Mutating a minibinder against a Fido domain-containing protein

The target was a Fido domain-containing protein from the Sinorhizobium/Ensifer group.

Target sequence: MKPISFDALVQAHDLTIKRHGGLPGIRDEGAIRGAIARPVNVALYEDDVTAGRLAAAVCVGIAKAYGFTDGNKRAALFALAMQLLILGFKLDASQKDTRDVIWAVADGNIGEAELAVWVDAHLLPTDH

Starting binder sequence: MSSREEEKKALKEFLKKPLDEIFEEIEKEAESTGVDPSIILLQIAAGAMQLAVNGEDPEESKKLLERFKDLMDNSEKFDIDFGEDDN

Co-folded model of the target and the binder:
Amino acid sequence: MKPISFDALVQAHDLTIKRHGGLPGIRDEGAIRGAIARPVNVALYEDDVTAGRLAAAVCVGIAKAYGFTDGNKRAALFALAMQLLILGFKLDASQKDTRDVIWAVADGNIGEAELAVWVDAHLLPTDH
Amino acid sequence: MSSREEEKKALKEFLKKPLDEIFEEIEKEAESTGVDPSIILLQIAAGAMQLAVNGEDPEESKKLLERFKDLMDNSEKFDIDFGEDDN
Repeated sequence: MKPISFDALVQAHDLTIKRHGGLPGIRDEGAIRGAIARPVNVALYEDDVTAGRLAAAVCVGIAKAYGFTDGNKRAALFALAMQLLILGFKLDASQKDTRDVIWAVADGNIGEAELAVWVDAHLLPTDH
Repeated sequence: MSSREEEKKALKEFLKKPLDEIFEEIEKEAESTGVDPSIILLQIAAGAMQLAVNGEDPEESKKLLERFKDLMDNSEKFDIDFGEDDN
């Protein structure tokens, strides 16, 4: 199981801020790196782990770590997409549902387990 | 070559296309699969950035990063808007 690239996430975040506005930069690099590492630890210590479980771990981690100054929801969504691609999947969901689920994560209304269930229900293989 | 390496090669080839052709293919995929075009674009952009950062050839990595910028700069039609960025 391979984690997403820290550099890829940071560069995606930087370009997102330039496009949408907000304060650039990293507030807590360790928190971001910790969130990126979470799926590796989940895969090591949990049995029968799904793609949604792994991708939810990094997504929730980024959304709630406040490791970036602004744009943590967008960074969490990129982290989710990046982790799924590494796992051989892509997301099959509406724009509205995706926005709403990321908001629910950021607000603390759902956690990793709940997001994992949602993600697993919205997967497509990348073979197409 | 592994299935994963084949997917990377296919994405690199796809990203060389003109932007209007890339967006046309996104619309075709959305119609075929029922997946929202903004989600398809998100995943292509995520893939482009990962290829750019993980690449061994600096010139290829530079081109891939330019493609990521091009996709994001021209994606207004497919953009996901969260309304605010303070989280």

Every structure and binding outcome here came from prediction, not measurement.

1. I39E put a negative charge in the binder's helix 3, where isoleucine had rested against target L91 and T98. The variant scored far below the starting design, which remained the incumbent, or best design so far. No reliable bound arrangement was predicted, leaving no new contacts to inspect. Burying a carboxylate against a largely nonpolar patch was probably too costly.

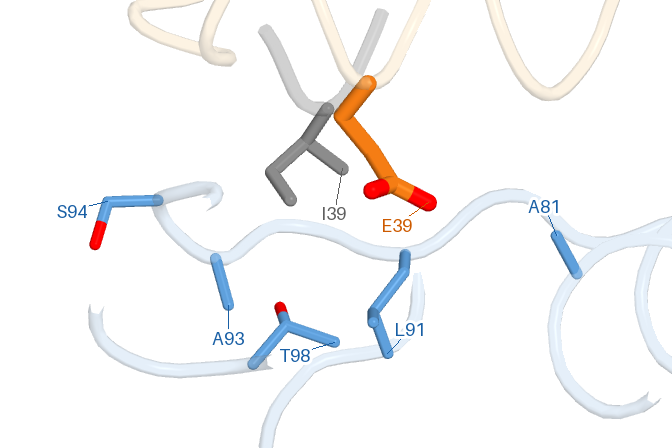
I39E near target L91 and T98, with the old side chain in gray, the new one in orange and target residues in blue. These views use one predicted model apiece and draw its polar contacts as dashes; only those that persist from model to model count as bonds in the text.

2. D86R reversed a charge in the binder's C-terminal loop, or tail, where aspartate had only grazed target T69, D70 and K73. It scored about level with the incumbent and was not kept. Arginine formed a salt bridge with target D70, while the backbone of binder F82 lost its hydrogen bond to target W103. The gain and loss may have cancelled.

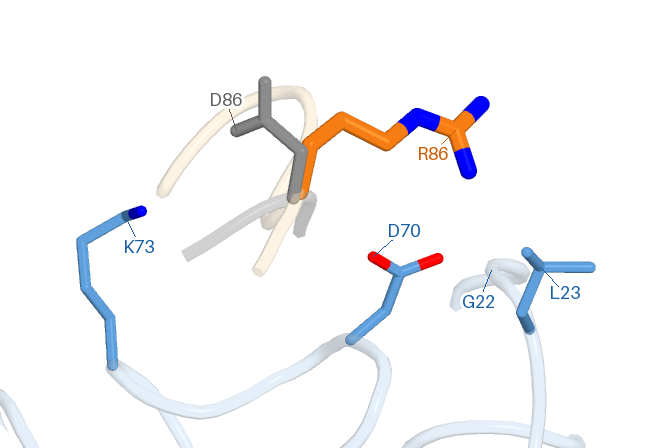
D86R beside target D70 and K73.

3. M72H changed a helix 4 methionine that touched target F78 and hydrogen-bonded through its backbone to target R19. This variant scored below the incumbent and was dropped. Histidine kept the bond but leaned on target L15 and R19 in place of F78. Its polar ring probably suited these partly hydrophobic surroundings less well.

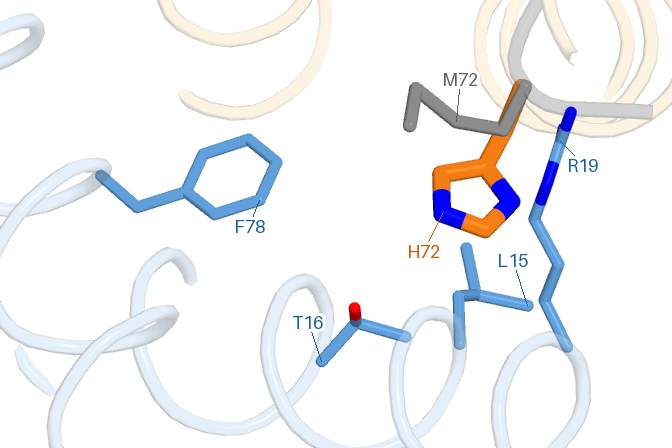
M72H among target L15, R19 and F78.

4. S38E lengthened and charged a helix 3 side chain that hydrogen-bonded to target Q95. The score was essentially unchanged, and serine stayed. Glutamate lay against Q95 without that bond, so one modest interaction had apparently replaced another.

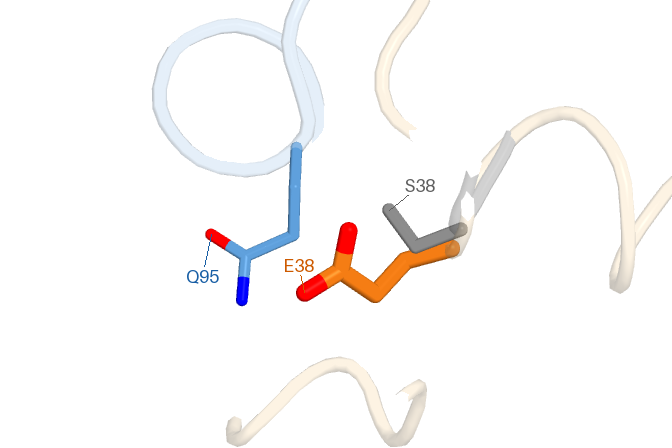
S38E next to target Q95.

5. M72L exchanged the helix 4 methionine lying against target F78 for a branched hydrocarbon. The variant scored above the incumbent and took its place. Leucine settled against target L15 and T16 and preserved the backbone bond to R19. Elsewhere, binder E7 and I80 gained hydrogen bonds to target D127 and R74, respectively. Histidine had also reached L15, so the benefit probably depended on meeting it with a well-shaped nonpolar group.

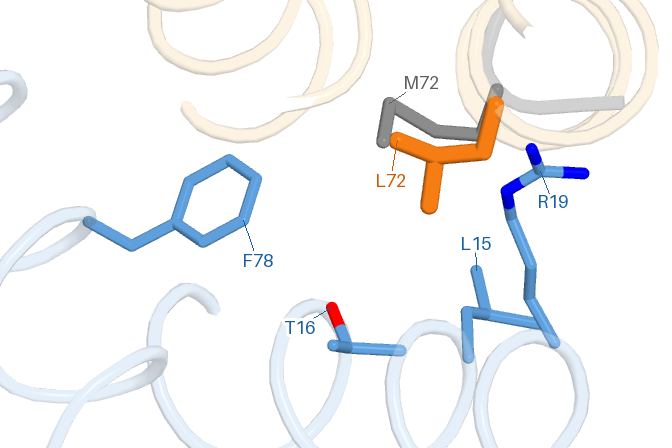
M72L with target L15, T16, R19 and F78.

6. L42Y introduced an aromatic ring in helix 3, where leucine had nestled among target L77, F78 and A81. The score fell far below the incumbent's, and the mutation was discarded. Tyrosine still touched L77 and F78 but lost A81, and binder M49 parted from target A12. The larger, hydroxyl-bearing side chain probably kept the helix from seating closely.

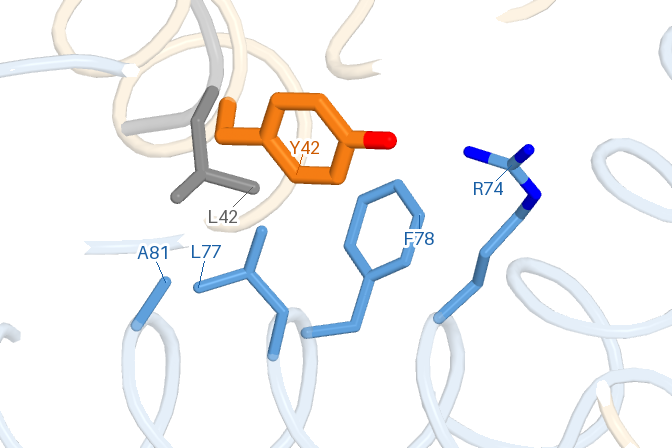
L42Y facing target L77, F78 and A81.

7. D81V removed a charge from a tail position that only brushed target R99. Scoring on a par with the incumbent, it was left behind. Valine made only glancing contact with target Q95 and R99, which suggested that there was little surface here for a hydrophobic group to cover.

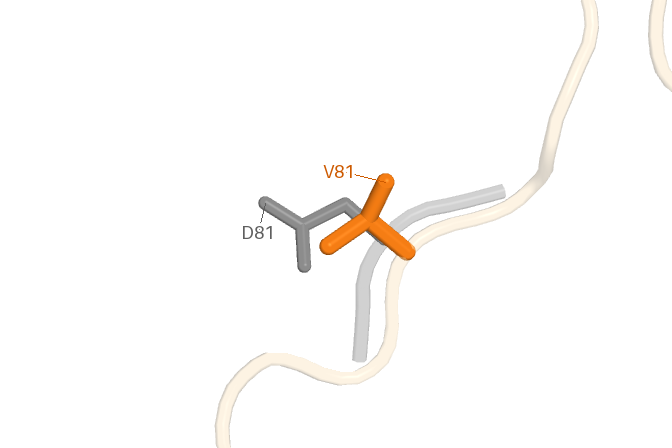
D81V, with no target residue near enough to be drawn.

8. I80V shortened a tail residue that touched target Q95 and hydrogen-bonded through its backbone to target R74. It scored below the incumbent, so isoleucine remained. Valine contacted target L77, Q95 and R99, but the bond to R74 disappeared, as did that between binder E7 and target D127. Isoleucine's extra carbon may have helped position the loop, and touching more residues did not compensate.

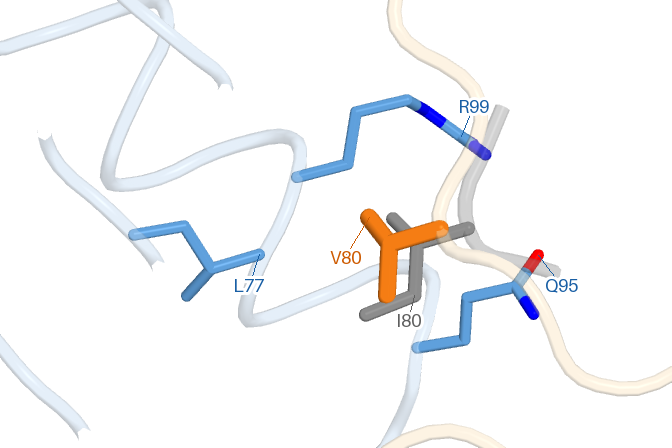
I80V near target L77, Q95 and R99.

9. D73W placed tryptophan in helix 4, where aspartate had scarcely reached target R19. This variant scored far below the incumbent and was rejected. The new residue's backbone hydrogen-bonded to R19, but binder M49 lost contact with target A12 and M82. Bulk at the rim may have disturbed packing nearer the center, though the local contacts alone did not explain so large a drop.

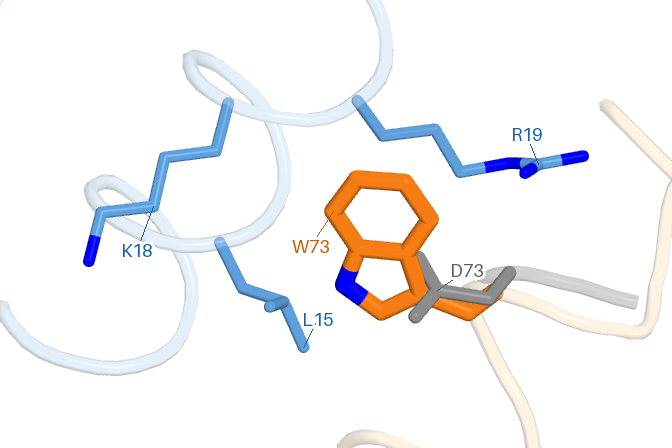
D73W alongside target L15, K18 and R19.

10. A46Y enlarged a helix 3 alanine that sat against target A81 and M82. The result scored far below the incumbent, and alanine was retained. The binder could no longer be placed on the target with confidence. An interface alanine often marks a spot where helices approach closely, and there was probably no room for a ring.

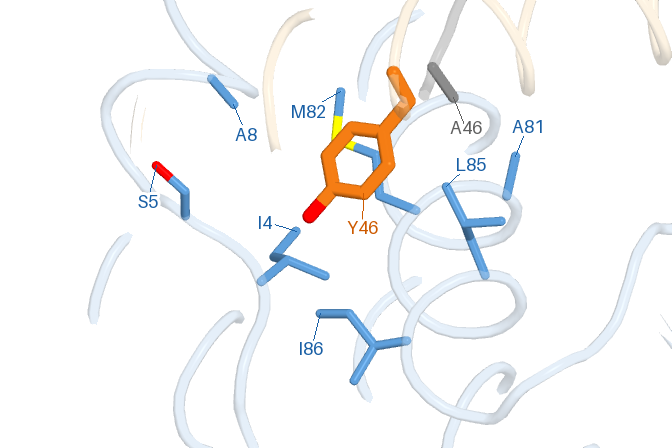
A46Y with target A8, A81, M82 and L85.

11. Q50M replaced a polar helix 3 side chain that lay against target M82 and I86. It scored above the incumbent and was carried forward alongside M72L. Methionine kept both contacts and added target L85, while binder K69 regained contact with target L15. A flexible nonpolar chain of similar length probably matched this hydrophobic patch better than an amide, which is costly to remove from water.

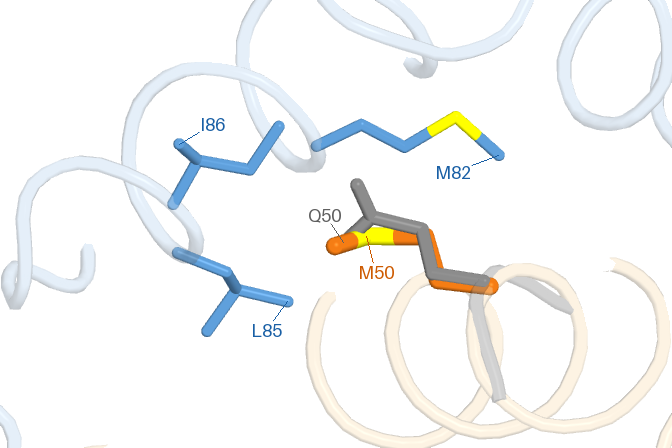
Q50M against target M82, L85 and I86.

12. E84K reversed the charge of a tail residue that had no consistent target contact in the incumbent. The two designs scored about alike, and glutamate stayed. Lysine found no lasting partner either. Although neighboring tail contacts shifted, this side chain probably faced solvent, where its charge mattered little.

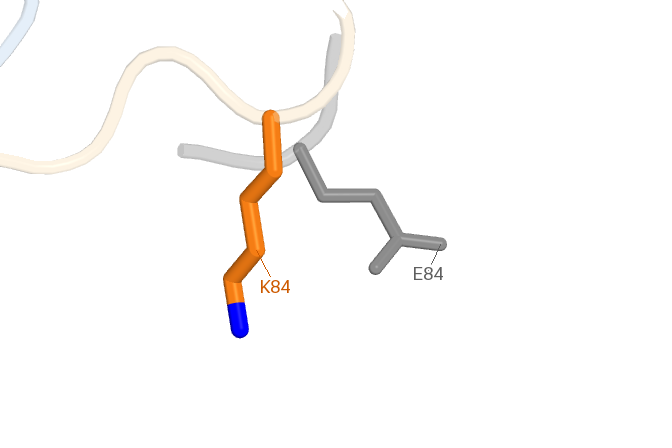
E84K, with no target residue within drawing range.

13. V35I added a carbon in the loop before helix 3, where valine touched target D92. With a score close to the incumbent's, the variant was not adopted. Isoleucine kept D92 and also reached target L124, but binder D86 lost its bonds to target N72 and R74. The extra packing may have been too minor to matter, or offset by the tail's losses.

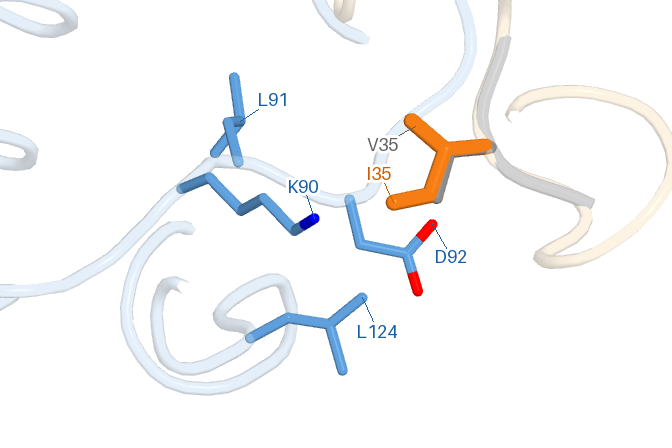
V35I near target D92 and L124.

14. I39F put an aromatic ring in place of the helix 3 isoleucine resting on target L91 and T98. It scored far below the incumbent and went no further. Phenylalanine retained only L91, and binder D36 and Q43 lost their hydrogen bonds to the backbones of target Q95 and L91, respectively. Together with I39E, this suggested a site that required the size and shape of isoleucine as well as its nonpolar character.

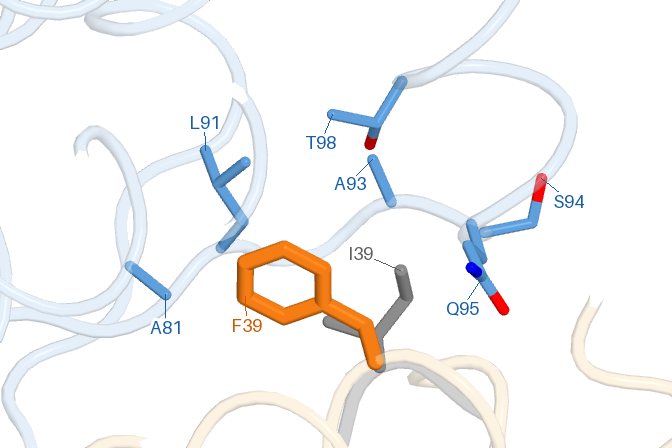
I39F among target L91, Q95 and T98.

15. F82G removed a tail side chain that contacted target K73, R74, L77, R99 and I102. The variant scored below the incumbent, so phenylalanine was kept. Glycine merely skimmed target R99 and W103, and binder D79 lost its salt bridge to target R19. The ring had probably anchored the tail among hydrophobic residues and the hydrocarbon stems of basic ones, whereas glycine left a gap and added flexibility.

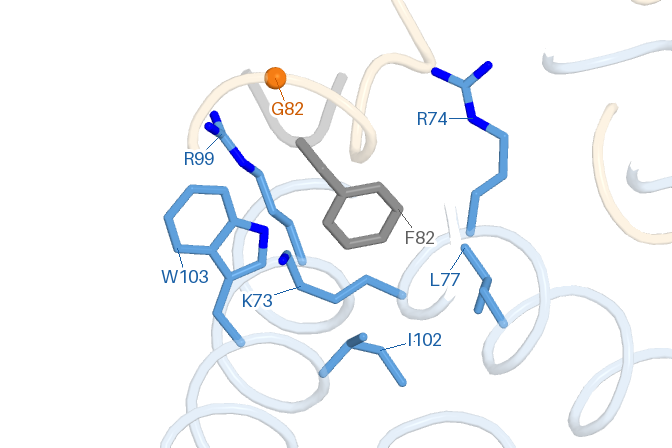
F82G with target K73, R74, L77, R99, I102 and W103.

16. D86P altered a tail aspartate that now formed a salt bridge with target R74 and backbone-to-backbone hydrogen bonds with target G71, N72 and K73. The score hardly moved, and the incumbent stood. Of those bonds, proline kept only the one to G71, while binder N87 gained a backbone pairing with target K73. The tip of the tail seemed able to rearrange at little cost.

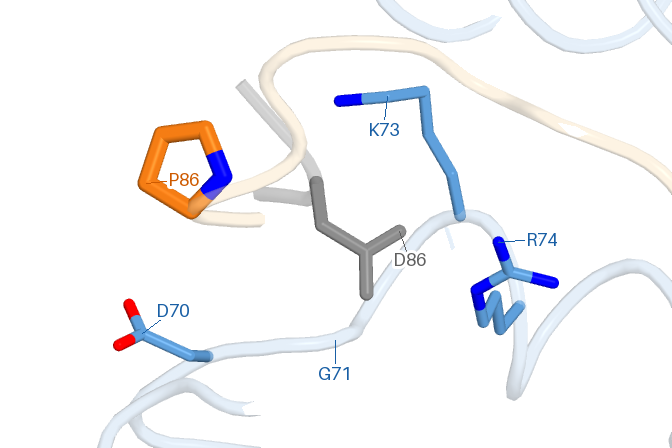
D86P beside target G71, K73 and R74.

17. D36S removed a charge just before helix 3, where aspartate touched target S94 and Q95 and hydrogen-bonded to the latter's backbone. The variant scored roughly even with the incumbent and was not taken up. Serine reproduced those contacts, although binder S38 lost its bond to target Q95. A small hydrogen-bonding group apparently sufficed, with or without a charge.

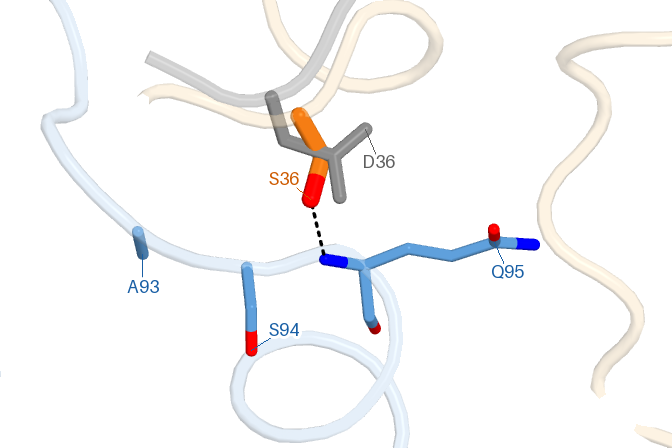
D36S next to target A93, S94 and Q95.

The best design overall was M72L/Q50M, which scored far above the starting binder and had a confidently predicted interface.

Final binder sequence: MSSREEEKKALKEFLKKPLDEIFEEIEKEAESTGVDPSIILLQIAAGAMMLAVNGEDPEESKKLLERFKDLLDNSEKFDIDFGEDDN

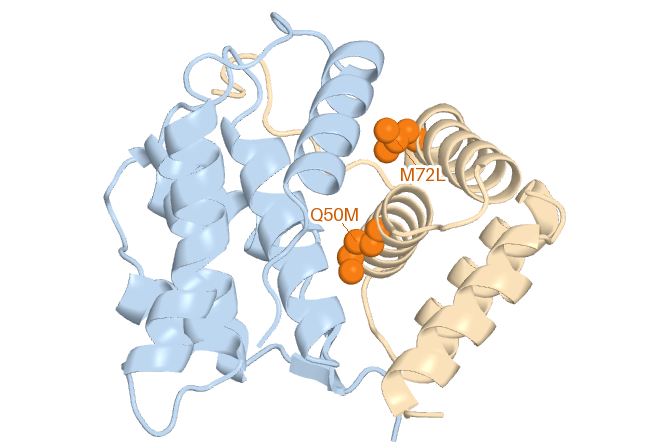
The whole final complex, with the target in pale blue, the binder in pale orange and the M72L/Q50M side chains as orange spheres.

The predictions favored a closely fitted nonpolar face on the binder's helix 3: branched aliphatic side chains at I39 and L42, a small one at A46, and methionine at position 50 to cover target M82, L85 and I86. On helix 4 they preferred leucine at position 72, against target L15 and T16, to methionine or histidine. Binder M49, V53 and F68 extended this hydrophobic face, but were never mutated.

In the binder's tail, the predictions favored isoleucine over valine at position 80 and retention of the large F82 ring. Binder positions 35, 36, 38, 81, 84 and 86 tolerated the mutations tried, and neither a new salt bridge nor a charge reversal among them noticeably improved predicted binding.

The changes to avoid were a negative charge at binder position 39, bulky aromatics at 39, 42, 46 or 73, and trimming of 80 or 82. In these models, the target rewarded nonpolar replacements of about the original size that better matched its hydrophobic patches.